User: The target is the damage-inducible protein DinB from Desulfovibrionales, or possibly one domain of it.
Target sequence: MTPTFATQARANAWANELLYAELTKLSPEQFAQPFGVNFGSILGLANHTILADQAWLQRLSGEGQPVTPDTFAAATDFAALRMMREAEDARIVAFADNLDPARLGEVLHYANLKGEPRSEPFALCLAHFFNHQTFHRGQMHALLGVLGFSPPDLDLIFYLAAQRASAS
Starting minibinder: MKRFNEKFSSPEGLKLLIKEVAKKARELYEEMKKDDDLSLNEKRERIREEVFRYLRERYGEPGLALEAVVDSIVDFVVFGDI

The two are predicted to dock like this:
């Protein structure tokens, strides 16, 4: 059975909840510690993924104003970022629950963060949306390991296993 | 150091920092994007260095958390197809 976008949205929220529970163990210095990775730190990756989700939801929904780096409300403390992440995950679930399947056959027209016009299949933009979260969540998970923590597995298959356990 | 954080740590200050960093990074990227000799990552590294030099000259050294925000905004501008 092909997973639905509603399932992917819930798996995303589940994985972020588990990740951010582990992030509570970090000192402010560890949270902002620079590494040789894009976006620099767990703090940078957290801000990046929230910005990217806000930008993609605006593009995919067609509602609100385009999100750019200079309009993004970045945060420097964990509690604020956790609240922003939770709010964004709730918006993603609501978007996925209300997605008209006819949209999957459409072409999405948007401007990227540099202002350059793009035209891409809507279905691939939606797939990218979830894939992008998974990619950067993996980076944060790996950095937690580097810092000496043991975060839980966040892969989609573990979400599916958790859902089966709850249904029994 | 303290001056940077005093100016930019409030919610209002942070919003101003983000706008200024995004504007500067976009200006630098527009100057650099035609340079076929540099990879995107090499452009990012040079833009990052120039943004921090620009900020340090004007406001002093950022604290670690504000530095991380600056890095994030530079990368949003340079990598753009996020």
What is the site like?

Reply: It includes helical target residues such as N47, H48 and H132, and loop stretches around F39, F72 and K114. All structures and binding outcomes here are computed, not measured. The starting binder has no reliably predicted placement. Each variant is compared with the parent, the best design so far, and mutations always refer to the binder.

User: What does M32K/S72L do?

Reply: The modelled interface improves greatly, and this becomes the parent. The binder now takes a defined position, with L72 on its fourth helix against target N47, H48 and F72. K32, on its second helix, makes no lasting contact. Replacing a small polar serine with a leucine that can be buried probably matters most, though the two mutations are not separated.

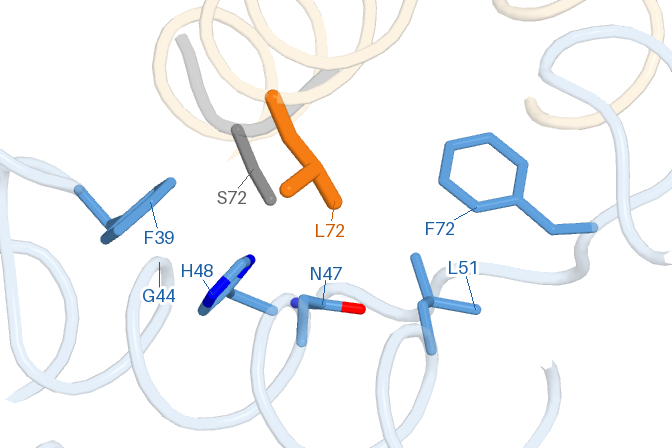
S72L near target F39, N47, H48 and F72, with the old side chain gray, the new one orange and target residues blue. Throughout, dashed lines are the polar contacts of just the one model drawn; the text counts only contacts that most of the models share.

User: And K19T/D75L?

Reply: Predicted binding is much weaker, so the parent stays. Binder position 19 only grazes target D70 either way, and position 75 still lies against target F39. These contacts don't explain the drop.

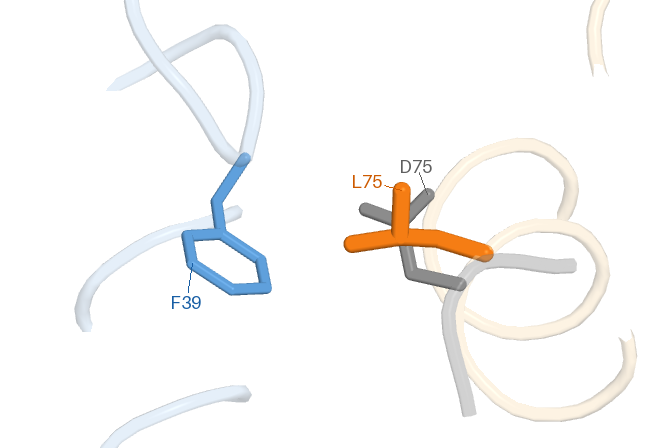
D75L beside target F39.

User: How about L14R/L72I?

Reply: The pair is expected to hurt badly and is dropped. Binder L14 rests on target A75, whereas arginine only skims A74 and T76. I72 meets target G44 and N47 but misses H48 and F72. The binder's second helix also loses contacts with target P69, D70 and K114, suggesting a wider shift that either mutation could cause.

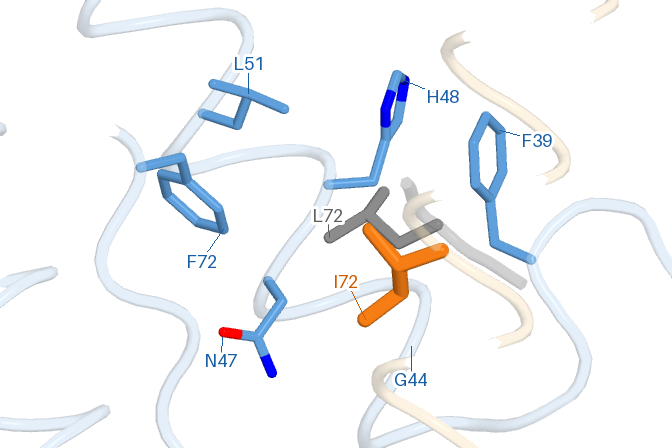
L72I among target G44, N47, H48 and F72.

User: What happens with I18Q/D35N/F76W/I82R?

Reply: Predicted binding is stronger, and all four carry forward. Where binder I18 leaned on target A74, glutamine hydrogen-bonds to the backbone of target P69, F72 and A74. W76 keeps phenylalanine's packing with target L51, P69 and F72, gives up L113, and adds F39, N47 and H48, with a hydrogen bond to that histidine. At the binder's end, a loosely touching I82 becomes an arginine that lies against target F39 and bonds through its backbone to H48 and H132. N35 makes no steady contact. The larger ring and new hydrogen bonds plausibly both contribute, but no single mutation can take the credit.

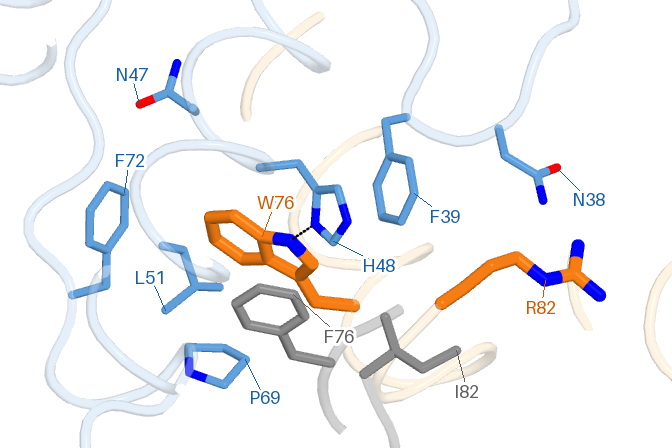
F76W and I82R with target F39, N47, H48, L51, P69 and F72.

User: What about A65E?

Reply: The modelled interface improves, so E65 is kept. Like alanine, this fourth-helix glutamate sits against target T76, while binder R82 gains contact with target N38. No new salt bridge appears, and the cause is unclear.

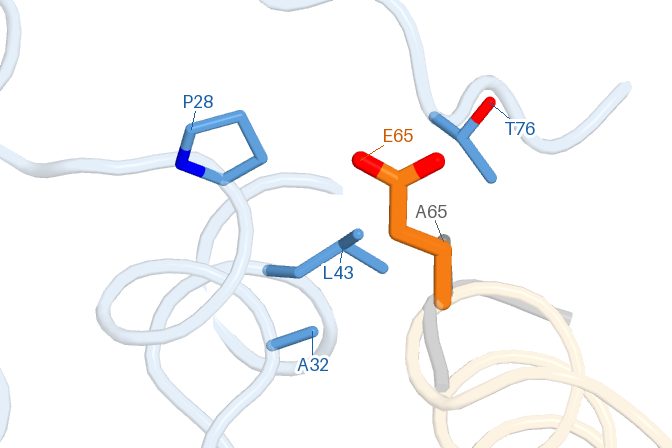
A65E near target P28, A32, L43 and T76.

User: And Q18Y/V78D?

Reply: The modelled interface deteriorates sharply, and the parent stands. Y18 lies on target P69 and D70 without glutamine's hydrogen bonds. D78 loses the backbone bond that valine made to target K114. Binder Y29 also releases K114, and binder D81 loses its salt bridge to target R59, so the damage seems spread over separate patches.

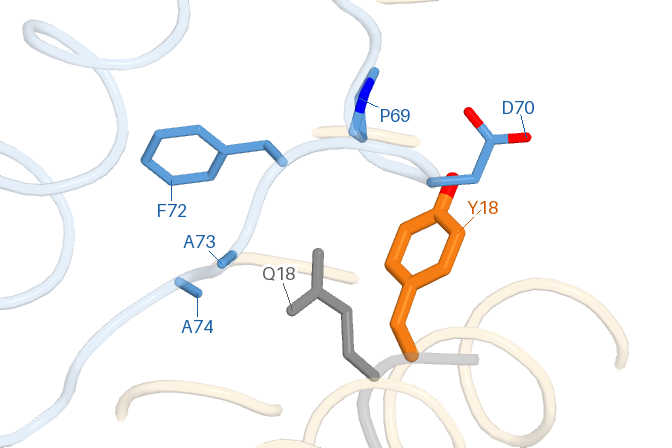
Q18Y beside target P69, D70, F72 and A74.

User: How does Q18A/R26S/L72K/F79M fare?

Reply: Predicted binding is far weaker, and the variant, which can no longer be placed reliably, is discarded. In the parent, Q18 bonds to the target backbone, R26 pairs with target D70, L72 fits against target F39, G44 and N47, and F79 covers target N38. Burying a lysine at 72 could be costly, but all four mutations alter interface residues.

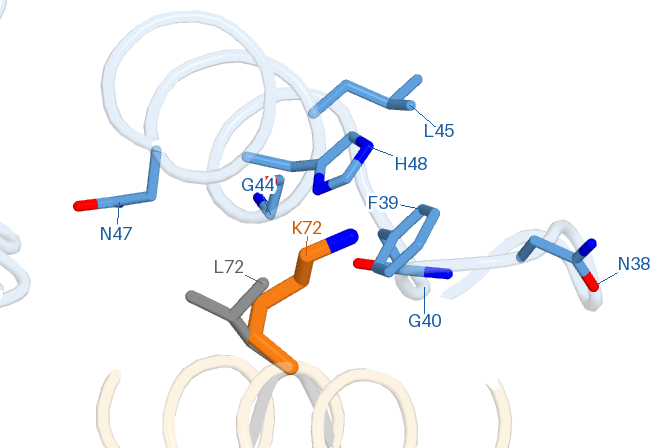
L72K, with the variant overlaid on the parent's pose, near target F39, G44, N47 and H48.

User: What does V69I change?

Reply: Predicted binding is about the same, so valine stays. The extra carbon turns light contact with target L43 and T76 into packing on T76, while binder R82 loses target N38. More bulk here brings no evident benefit.

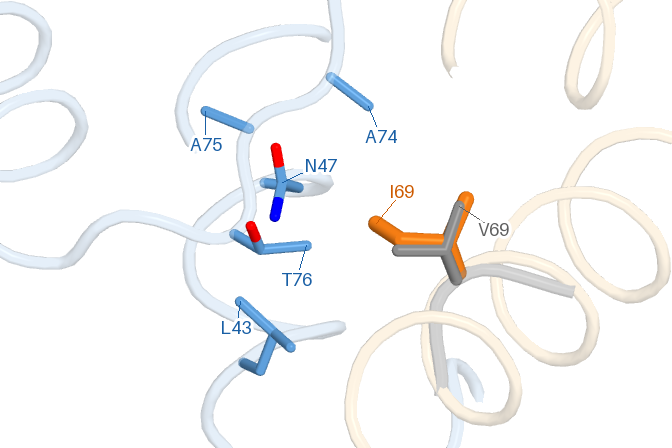
V69I near target L43, A74 and T76.

User: And Q18F alone?

Reply: It is expected to hurt greatly and is not kept. The ring rests on target P69 and A74 but cannot hydrogen-bond to the loop's backbone. Binder A68, W76 and R82 also lose some packing. This single mutation suggests that hydrophobic contact cannot replace glutamine's polar bonds.

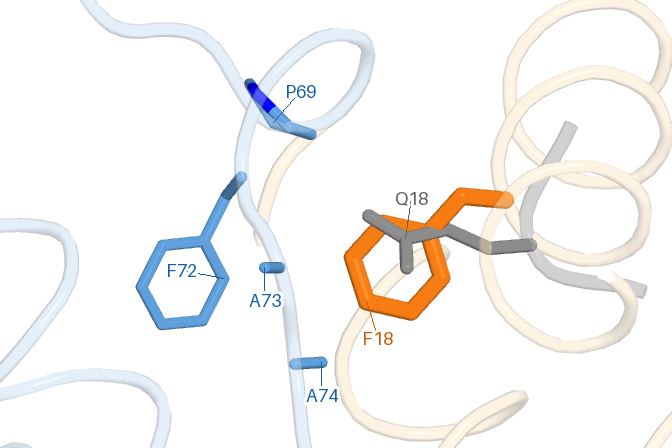
Q18F beside target P69, F72, A73 and A74.

User: What about R3E?

Reply: The modelled interface is essentially unchanged, and the parent remains. Neither residue at this first-helix position holds a contact with the target, which probably explains why reversing the charge matters little.

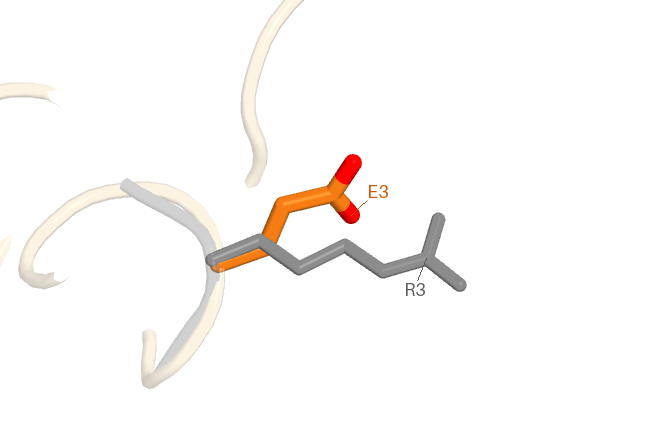
R3E, with no target residue close enough to draw.

User: And Q18S?

Reply: Predicted binding is weaker, so glutamine stays. Serine only brushes target P69, D70 and F72, and new packing by binder K15, A22 and E65 does not compensate. Polarity alone seems insufficient: the side chain probably needs glutamine's reach and its amide.

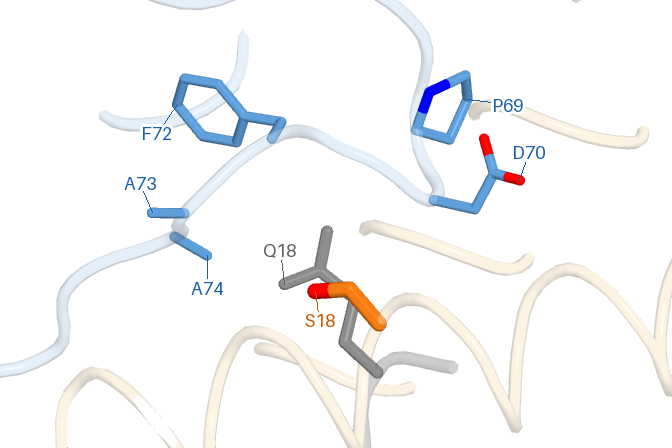
Q18S beside target P69, D70, F72 and A74.

User: What comes of K2S/L14V/N41Y?

Reply: The modelled interface improves, giving a new parent. On the binder's third helix, N41 had no stable partner, but tyrosine both packs against target N38 and hydrogen-bonds to it. Nearby, binder R44 gains a bond to the backbone of target V37, although R82 leaves N38. V14 settles on target A74, which leucine only grazed, and binder K15 picks up target A73. Position 2 stays out of contact. Either patch could account for the gain.

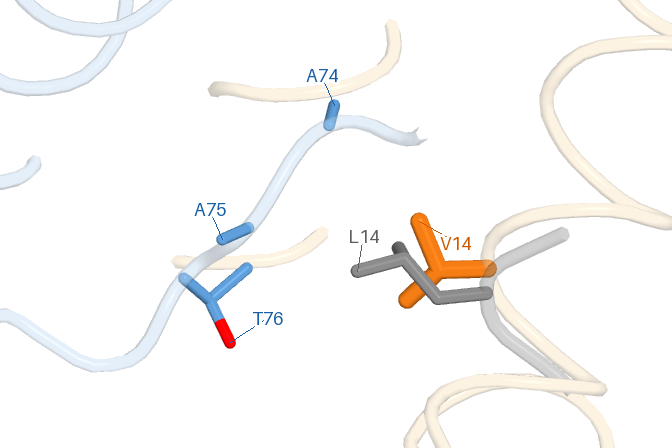
L14V near target A74, A75 and T76.

User: How about F79N?

Reply: It is expected to hurt and is set aside. Asparagine loses phenylalanine's packing on target N38 and scarcely reaches K114. Binder R44 loses its bond to target V37, though R82 gains contact with target F39. A small polar side chain apparently covers this loop less well.

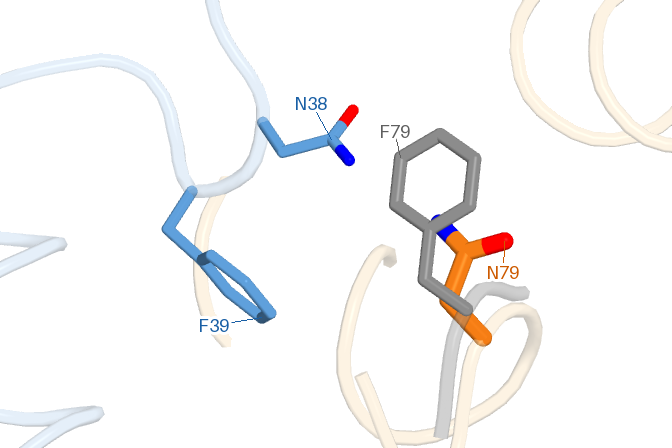
F79N beside target N38 and F39.

User: And Q18E/D71L/L72I?

Reply: Predicted binding is much weaker, and none is retained. E18 keeps a bond to the backbone of target A74 but loses those to P69 and F72, plausibly because glutamate cannot donate hydrogen bonds to carbonyls. L71 loses aspartate's faint contact with target P34 and G40, and I72 loses target F39. Both variants carrying L72I fare poorly, but neither isolates it.

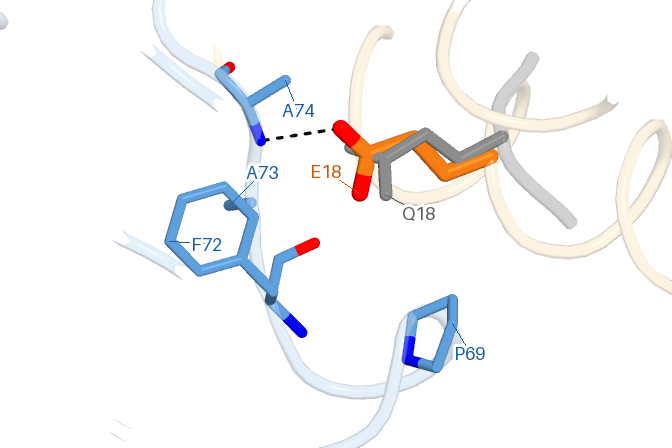
Q18E beside target P69, F72, A73 and A74.

User: What does R44T/E65Y do?

Reply: The modelled interface deteriorates markedly, so the parent holds. Y65 spreads beyond target T76 onto P28, F31, A32 and L43. However, T44 lacks arginine's bond to the backbone of target V37, and binder F79 comes off target N38. Loosening that loop may outweigh the added packing, or the tyrosine may itself fit poorly.

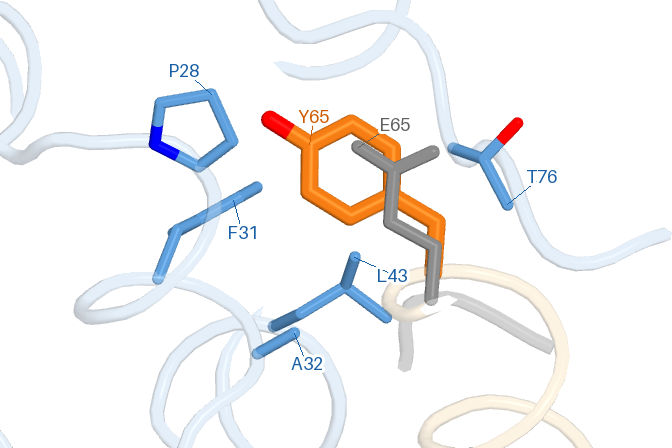
E65Y among target P28, F31, A32, L43 and T76.

User: And F79L?

Reply: Predicted binding is stronger, and L79 joins the parent. Leucine sits against target N38 as phenylalanine did, while binder E65 eases off target T76 and R82 loses its backbone bond to target H48. The contacts don't explain the gain. Taken with F79N, it suggests a preference for a medium-sized hydrophobic side chain.

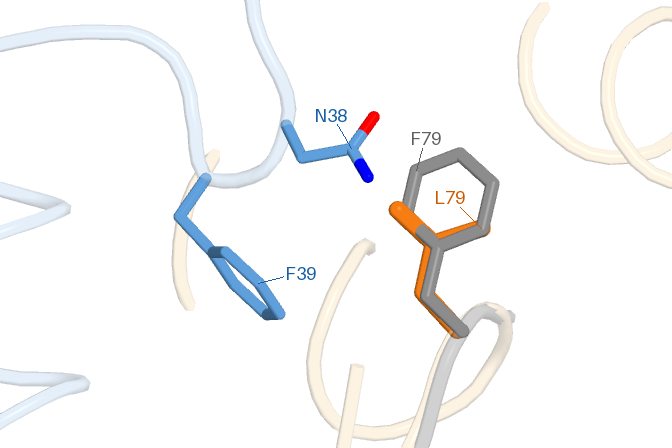
F79L beside target N38 and F39.

User: What about E65Q/D75L/V77A/D81E?

Reply: Together they are expected to hurt severely and are rejected. L75 still touches target F39 but loses aspartate's bond to its backbone. E81 keeps the salt bridge to target R59 and reaches W56, but loses N112 and H132. Q65 gains a bond to the backbone of target P28, and position 77 remains marginal. Elsewhere, binder Y29 and Y41 let go of target K114 and N38, respectively. The new bonds seemingly fail to repay these losses.

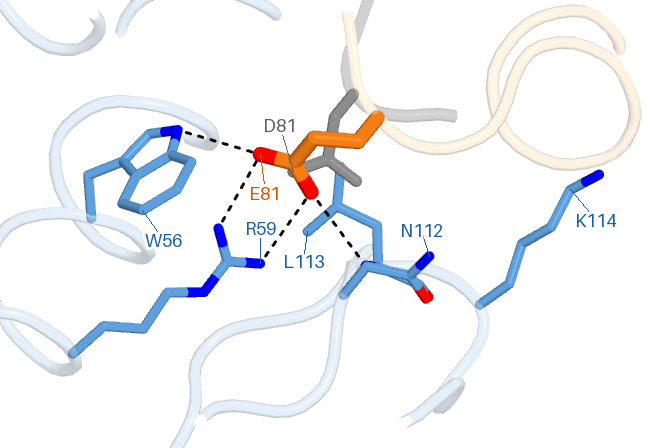
D81E near target W56, R59, N112 and L113.

User: And R26Y/Y41D/E65D/V69L?

Reply: The modelled interface deteriorates, and the parent is kept. Y26 loses the salt bridge to target D70, D41 loses tyrosine's hold on target N38, and binder Q18 drops its bond to target A74. D65 and L69 both press more closely on target T76, which appears a poor trade for those polar interactions.

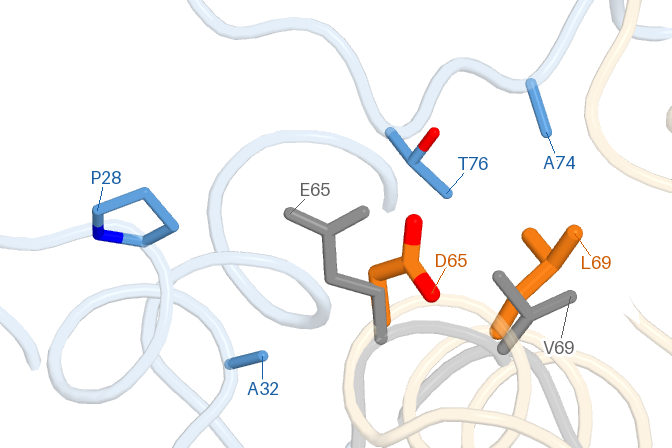
E65D and V69L near target P28, A32, A74 and T76.

User: Which design is best overall?

Reply: The one carrying K2S/L14V/I18Q/M32K/D35N/N41Y/A65E/S72L/F76W/F79L/I82R. Its interface is confidently modelled, and its predicted binding is far stronger than the starting design's.
Final sequence: MSRFNEKFSSPEGVKLLQKEVAKKARELYEEKKKNDDLSLYEKRERIREEVFRYLRERYGEPGLELEAVVDLIVDWVVLGDR

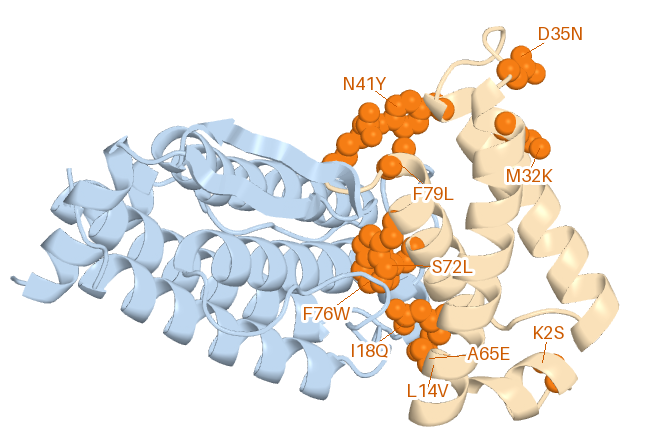
The whole final complex, with the target pale blue, the binder pale orange and side chains that differ from the start as orange spheres.

User: So what does this target want from a binder?

Reply: The predictions favor a hydrophobic center on the binder's fourth helix: L72 against target F39, G44 and N47, W76 packing broadly and bonding to target H48, and leucine at 79 over target N38.

Around it, they favor polar groups that reach the target's loops. The clearest case is binder Q18, whose amide bonds to the backbone of target P69, F72 and A74. With support only from combined mutations, they also favor binder Y41, R44 and D75 engaging target N38, V37 and F39, respectively, and salt bridges from binder R26 to target D70 and binder D81 to target R59. Binder Y29 and the backbone of V78 hold target K114, while the backbone of binder R82 meets target H132 and H136.

The predictions argue against an aromatic or short residue at binder position 18 and asparagine at 79, and less certainly against isoleucine or lysine at 72 and leucine at 75. Extra packing is not expected to help when it costs hydrogen bonds to the target's loops.